# Mutating a nanobody against the Pca regulon regulatory protein

Target, the Pca regulon regulatory protein from Actinomycetes: MHMADDKHDVGGAEGAPPSILAKAFVVIGAFNERDRVLTLTQISRKTGLPKSTVHRLLQRLGELDVIEEHGAGYRLGIRLLQLVSSMPVDGMREVALPHLAQLQAWSKESVHFGVLRGNEVVVLQALFAVDHERPIGEVGTRIPAHLSAMGRAMMAYLPENELTELLAGPLVGLTPRSVTDPVQIHEELKRVRVSGAAIQKDGVVLGLGNIAAPVLIKGRPMGAIAVQFDTSKQVSESMINAVKLTAHRISRDTAQMLSQGRADLFPFDD

Starting nanobody, numbered sequentially along its chain: QVQLVESGGGLVQPGRSLRLSCAASGYSISLYPMAWYRQAPGKQRELVASILNEDYIYYADSVKGRFTISRDNGKNTVYLQMNSLKPEDTAVYYCNVPSRGYWGQGTQVTVSS

This is the structural model for those sequences.
Amino acid sequence: MHMADDKHDVGGAEGAPPSILAKAFVVIGAFNERDRVLTLTQISRKTGLPKSTVHRLLQRLGELDVIEEHGAGYRLGIRLLQLVSSMPVDGMREVALPHLAQLQAWSKESVHFGVLRGNEVVVLQALFAVDHERPIGEVGTRIPAHLSAMGRAMMAYLPENELTELLAGPLVGLTPRSVTDPVQIHEELKRVRVSGAAIQKDGVVLGLGNIAAPVLIKGRPMGAIAVQFDTSKQVSESMINAVKLTAHRISRDTAQMLSQGRADLFPFDD
Amino acid sequence: QVQLVESGGGLVQPGRSLRLSCAASGYSISLYPMAWYRQAPGKQRELVASILNEDYIYYADSVKGRFTISRDNGKNTVYLQMNSLKPEDTAVYYCNVPSRGYWGQGTQVTVSS
């Protein structure tokens, strides 16, 4: 939990005023796995929005069943489950979950499932190790694709034109160990294509690494899974193989689900 | 039309503080990692701080304990609070969106007596 408290208006230049829609999503975004019920004051503090603004937004979001009252506070409303269940990627999350659970139970590590969106990996599912105090890569987390193991696992199987576009422009890091040289990234992707797995250490968070493998449908990377590890640990061949096997099983089950009634979810193939 | 505009730089005496702001437009910062870089004359650009989320923040050793990165999603703005400034902190400071390669124009910070 971040304890610094300087959320009130602190002088200096500010960005363009956000729209009412953007502010509504800032309020919704105040909630997470650790803060499922928040008071008006807590939401105002977390979002930096004035209490009067937050109060009005909560009333309007409540009318839409996106937020609901709970005790002296508020929580996310059930309407959001309906919206999430209609997302095209929701089926892949559901297919991935039991396989991620098996991998998490076997490895005792945190495990993730994510997809590539533009130049980023977006985490769609995470299962955290029991003894981790602060989960890393919560659902919705966005990570630069060129820095992440899941990103590299997917990038290795992209068509050349899509890979070139993704790597166009300046690549920037998050730590001193981030790999940002396109030539080095291409060499790492060649190794991924040979081994079937991507391994990243320290490039996103110092002290943490990931082993990832792609979920492939007809050779296209539809997602990736990863196991997170402390970089003081040696990467074992059995862990690499488990990650690859898990990704394969998710690929098989996803392809089966899609072929059984979801032809409209695939682009027309000729 | 994504724009990142840095402000808050200036000339200050050693030991004083400045707060840099990076105001974003056409782009919501709440969804993305953000970083601050600096470049002193004749030197390579260096990473000063980055924020993946509020739980995972990196600081360069030269600024750790003195600088604080934060963001205010309601104002779509990233901050760099710079305390106990030293002449070695003199540089142009840039904010950046690592996943998208967007850079601001930079703001000059000069620390001298």
């Amino acid at each position: 939990m971040h304890m610094a408290d300087d959320k009130h208006d602190v002088g200096g230049a500010e960005g363009a005023p956000p729209s009412i829609l953007a502010k509504a999503f800032v309020v919704i975004g105040a909630f997470n796995e650790r803060d499922r019920v928040l008071t008006l004051t807590q939401i105002s503090r977390k979002t930096g929005l004035p209490k009067s603004t937050v109060h009005r937004l909560l009333q309007r979001l409540g009318e839409l069943d996106v937020i609901e009252e709970h005790g002296a506070g508020y929580r996310l409303g059930i309407r959001l489950l309906q919206l999430v269940s209609s997302m095209p990627v929701d089926g892949m999350r559901e297919v991935a979950l039991p396989h991620l659970a098996q991998l998490q139970a076997w490895s005792k590590e945190s495990v993730h499932f994510g997809v590539l969106r533009g130049n980023e990996v977006v985490v769609l599912q995470a299962l955290f190790a029991v003894d981790h105090e602060r989960p890393i890569g919560e659902v919705g987390t966005r990570i630069p694709a060129h820095l992440s193991a899941m990103g590299r696992a997917m990038m290795a199987y992209l068509p050349e034109n899509e890979l070139t576009e993704l790597l166009a422009g300046p690549l920037v890091g998050l730590t001193p160990r981030s790999v940002t040289d396109p030539v080095q990234i291409h060499e790492e992707l060649k190794r991924v294509r040979v081994s079937g797995a991507a391994i990243q250490k320290d490039g996103v968070v110092l002290g943490l690494g990931n082993i990832a493998a792609p979920v492939l449908i007809k050779g296209r990377p539809m997602g990736a899974i990863a196991v997170q590890f402390d970089t003081s640990k040696q990467v074992s061949e059995s862990m690499i193989n488990a990650v690859k096997l898990t990704a394969h099983r998710i690929s098989r089950d996803t392809a089966q689900m899609l072929s059984q009634g979801r032809a409209d979810l695939f682009p027309f193939d000729d | 039309q994504v724009q990142l505009v840095e402000s808050g730089g200036g000339l200050v005496q050693p030991g004083r503080s400045l707060r840099l702001s990076c105001a974003a437009s056409g782009y919501s910062i709440s969804l993305y990692p953000m970083a601050w870089y600096r470049q002193a004359p004749g030197k390579q650009r260096e990473l000063v701080a980055s924020i993946l989320n509020e739980d995972y923040i990196y600081y360069a050793d030269s600024v750790k304990g003195r600088f604080t990165i934060s963001r205010d999603n309601g104002k779509n703005t990233v901050y760099l609070q710079m305390n106990s400034l030293k002449p070695e902190d003199t540089a142009v400071y840039y904010c950046n969106v690592p996943s998208r390669g967007y850079w601001g124009q930079g703001t000059q910070v000069t620390v001298s007596s």

All structures here were computed, so every effect on binding is a prediction rather than a measurement.

## L31D and S99W

With L31D in CDR1 and S99W in CDR3, predicted affinity fell sharply from that of the starting nanobody, the initial reference. Binder S99 had hydrogen-bonded to target E120, while L31 only grazed target R142. The candidate could not be placed reliably; a bulky tryptophan may have crowded E120, but neither mutation was tested alone.

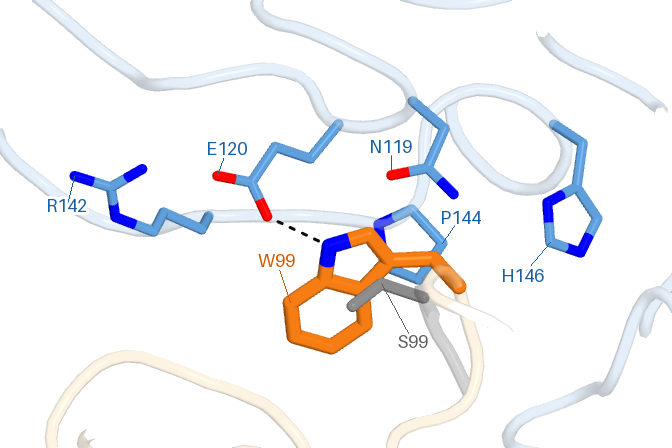
S99W near target E120 and P144, with the old side chain gray, the new one orange and target residues blue. The close-ups each come from a single predicted structure, whose polar contacts are dashed; the text counts only contacts that most of the models share.

## L31N and Y32L

The CDR1 mutations L31N and Y32L improved predicted binding and were carried forward. L32 kept the tyrosine's contact with target R142 but lost target E120, and N31 remained peripheral. The nanobody shifted, bringing its L52 against target V204 and losing framework contacts with target E14. These exchanges did not clearly explain the gain.

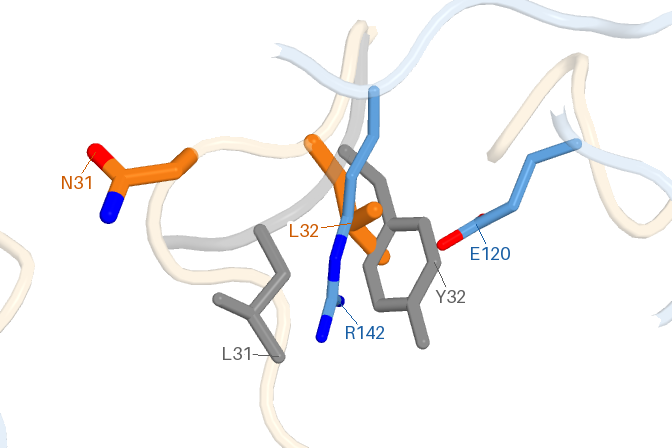
Y32L and L31N beside target E120 and R142.

## S50W and Y56I

Computed binding went down steeply with S50W and Y56I in CDR2. In the reference, S50 and Y56 had hydrogen-bonded to the target backbone at L174 and R134, respectively. No dependable binding geometry emerged, perhaps because both hydroxyls were gone and tryptophan needed more room than serine.

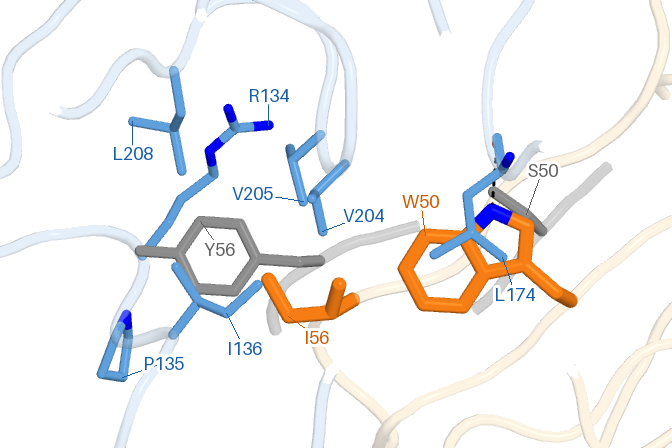
Y56I and S50W among target R134, I136, L174 and V205.

## P33Y and P98I

The predicted effect of P33Y in CDR1 and P98I in CDR3 was strongly negative. Both prolines had rested against target L174, with P33 also meeting target P144 and P98 meeting target V172. The candidate's position was uncertain, but larger side chains or altered loop shapes may have spoiled this nonpolar fit.

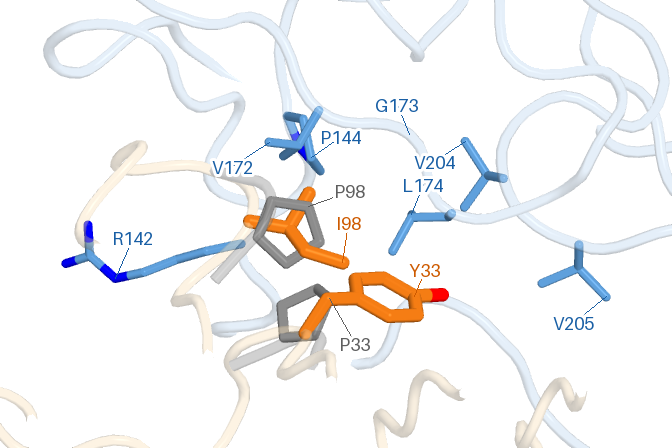
P98I and P33Y near target P144, V172 and L174.

## L32R and R100Q

Predicted affinity rose with L32R and R100Q, and this candidate became the reference. The salt bridge to target E120 passed from binder R100 in CDR3 to R32 in CDR1. Binder N31 also gained contact with target G140 and a backbone-to-backbone hydrogen bond with target R142. Together, these changes plausibly outweighed repulsion between R32 and that nearby target arginine.

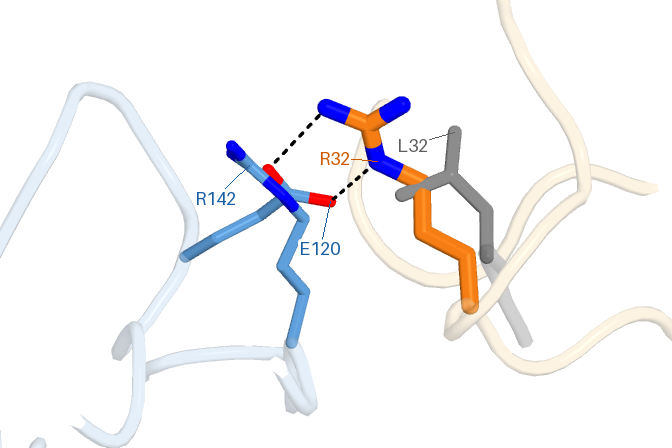
L32R beside target E120 and R142.

## N31L and R32Y

Restoring two starting residues through N31L and R32Y greatly reduced predicted binding. Y32 hydrogen-bonded to target R142, but the salt bridge to target E120 and the backbone bond from binder position 31 disappeared. With Q100 retained, neither loop supplied an arginine to E120, a likely part of the cost.

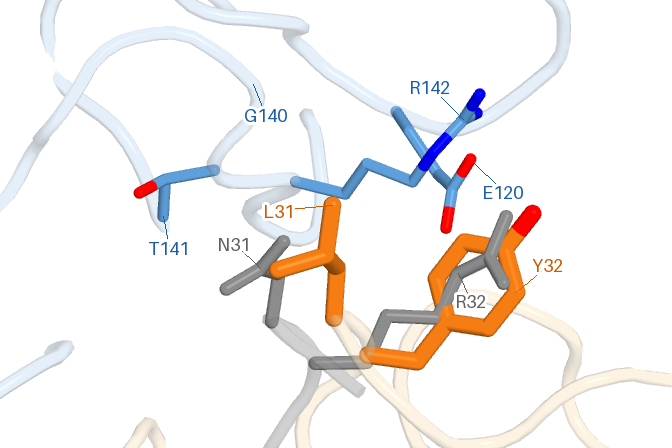
R32Y and N31L near target E120, G140 and R142.

## P33V and Y56V

The candidate bearing P33V and Y56V was far inferior by the score. V33 preserved contact with target P144 and L174, and V56 with target I136 and V205. Valine could not, however, replace the tyrosine's hydrogen bond to the backbone of target R134. That loss, or the loss of proline's rigidity, may have been responsible.

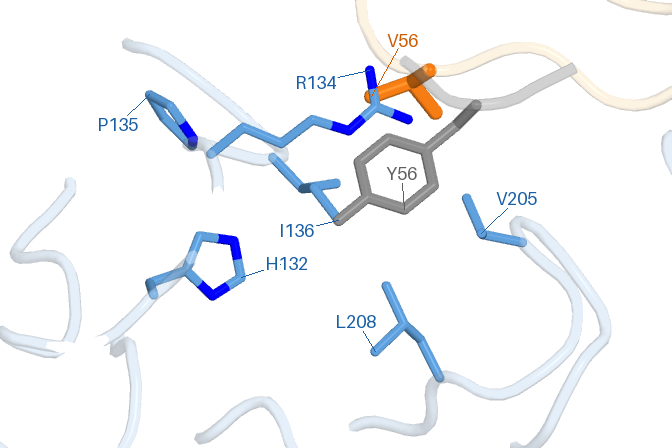
Y56V among target R134, I136 and V205.

## L52F and V97S

L52F in CDR2 and V97S in CDR3 had a positive predicted effect, and both entered the reference. Leucine had reached only target I136, whereas phenylalanine also met target T141, I143, V204 and V205. Binder position 97 merely brushed target V172 before and after. Better filling of a largely hydrophobic patch was the likelier explanation, although the mutations were not separated.

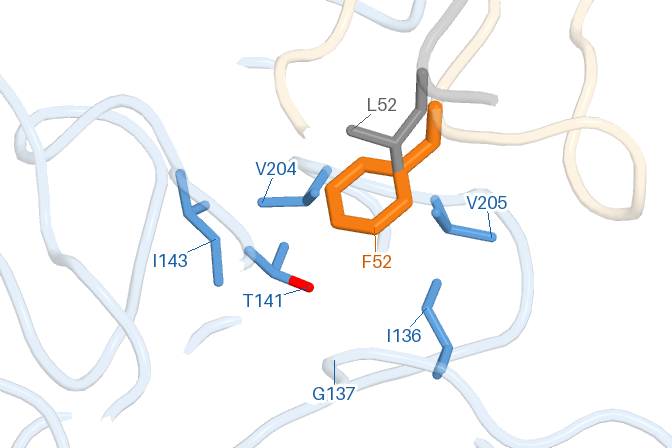
L52F among target I136, T141, I143, V204 and V205.

## F52Y and Y58D

Predicted affinity fell far below the reference with F52Y and Y58D in CDR2. Y52 lost contact with target I143, and D58 scarcely reached target P176 and L206, where the tyrosine had lain. Both mutations added polarity to mostly nonpolar surroundings, which probably suited them poorly.

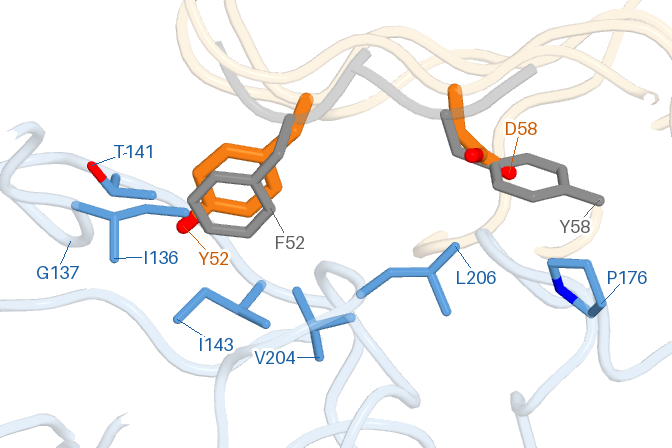
F52Y and Y58D near target I136, I143, P176 and L206.

## D55A and P98S

D55A in CDR2 and P98S in CDR3 left predicted binding essentially unchanged, and neither was kept. Alanine gave up a salt bridge with target R34. Serine traded contacts with target L147, V172 and L174 for hydrogen bonds to target E120 and, through its own backbone, target N119. Gains and losses may have balanced.

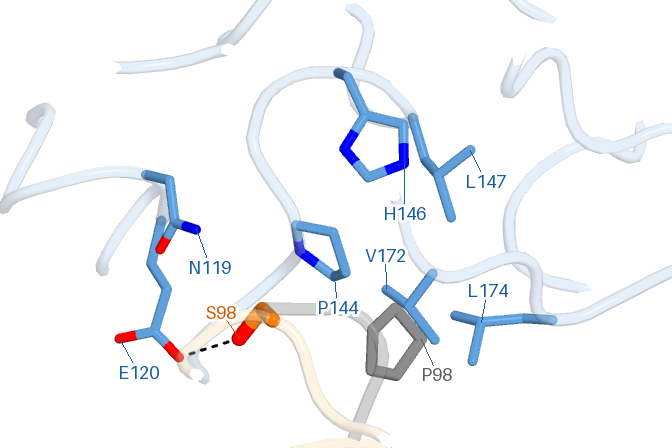
P98S among target N119, E120, P144 and V172.

## R32D and P98I

With R32D and P98I, computed binding went down sharply. Aspartate put a negative charge beside target E120, replacing a salt bridge with probable repulsion, and binder N31 lost its backbone bond to target R142. I98 kept most of the proline's contacts but missed target L147, so it may have shared the cost.

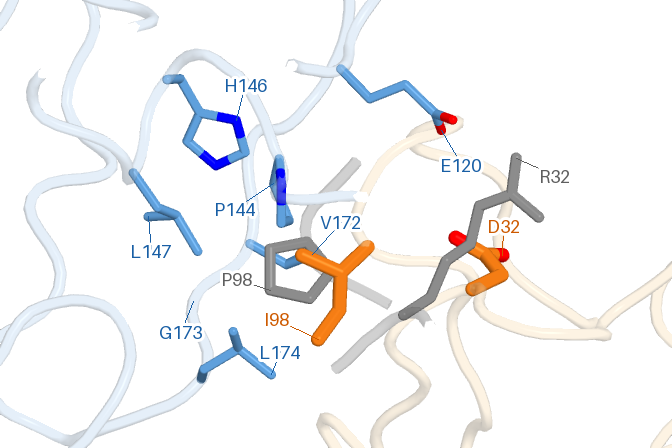
P98I and R32D near target E120, P144, L147 and L174.

## Y56G and S99E

Predicted binding was reduced by Y56G and S99E. Glycine surrendered the hydrogen bond to the backbone of target R134 and nearly all the tyrosine's packing. E99 lost the serine's hydrogen bonds to target N119 and E120 and brought a like charge near the latter. Either mutation could have caused the decline.

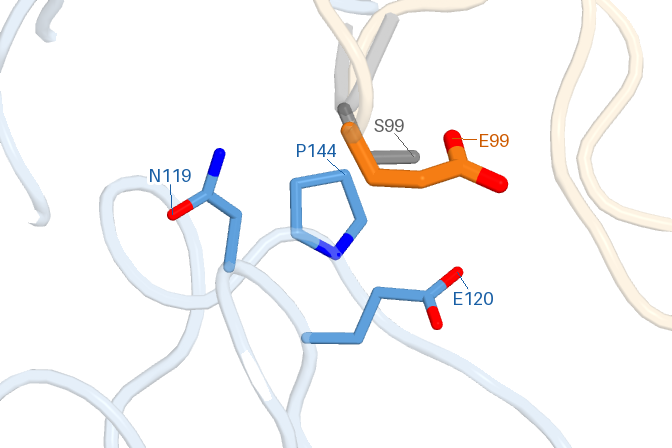
S99E beside target N119, E120 and P144.

## N53T and G101Q

The candidate with N53T in CDR2 and G101Q in CDR3 was about level by the score, so the reference stood. Both original residues had lain at the fringe of the interface. Q101 added hydrogen bonds to the target backbone at L166 and A168, while T53 made no lasting contact. The nanobody shifted and its F52 lost target I143, possibly offsetting the new bonds.

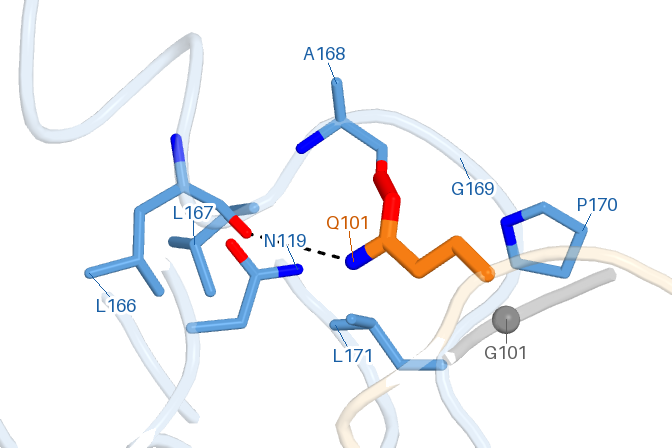
G101Q near target L166, A168 and P170.

## R32Y and F52L

The reversions R32Y and F52L had a large negative predicted effect. The salt bridge to target E120 and binder N31's backbone bond to target R142 vanished, and L52 again reached only target I136. This was consistent with important roles for R32 and F52, without apportioning them.

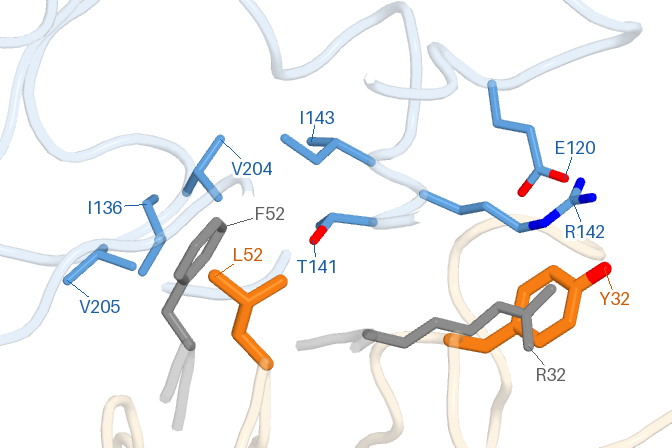
F52L and R32Y among target E120, I136, R142 and V204.

## L31N, Y32R, L52F, V97S and R100Q together

The best design carried these five mutations, and its predicted binding was greatly improved over the start, with a confidently modeled interface.

Final sequence: QVQLVESGGGLVQPGRSLRLSCAASGYSISNRPMAWYRQAPGKQRELVASIFNEDYIYYADSVKGRFTISRDNGKNTVYLQMNSLKPEDTAVYYCNSPSQGYWGQGTQVTVSS

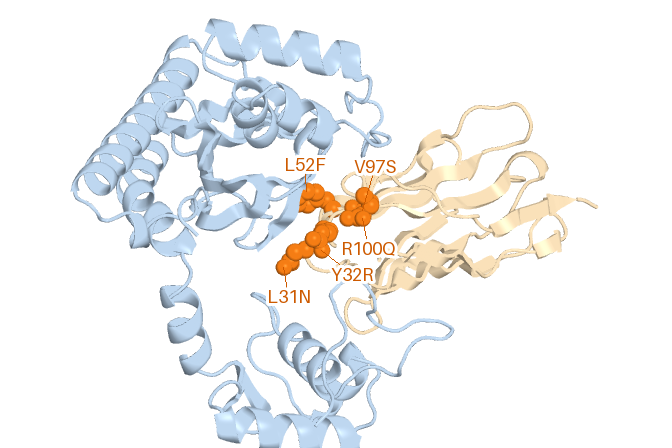
The final complex, with the target pale blue, the binder pale orange and side chains differing from the start as orange spheres.

## What the target wants from a binder

The predictions favored arginine at binder position 32, paired with target E120, alongside N31, whose backbone bonded to target R142. They favored phenylalanine at 52 for the hydrophobic patch around target I136, I143 and V204. Tyrosines suited position 56, which combined packing with a hydrogen bond to the target backbone, and position 58, against target P176 and L206. Compact P33, S50 and P98, with framework Y37, L47 and W103, covered the target loop around V172 and L174, while small, polar S99 met target N119 and E120.

Because mutations came in pairs, these individual preferences remained inferences. The predictions argued against acidic side chains near target E120, bulky replacements at binder positions 33, 50, 98 and 99, smaller side chains at 56, and added polarity at 52 and 58.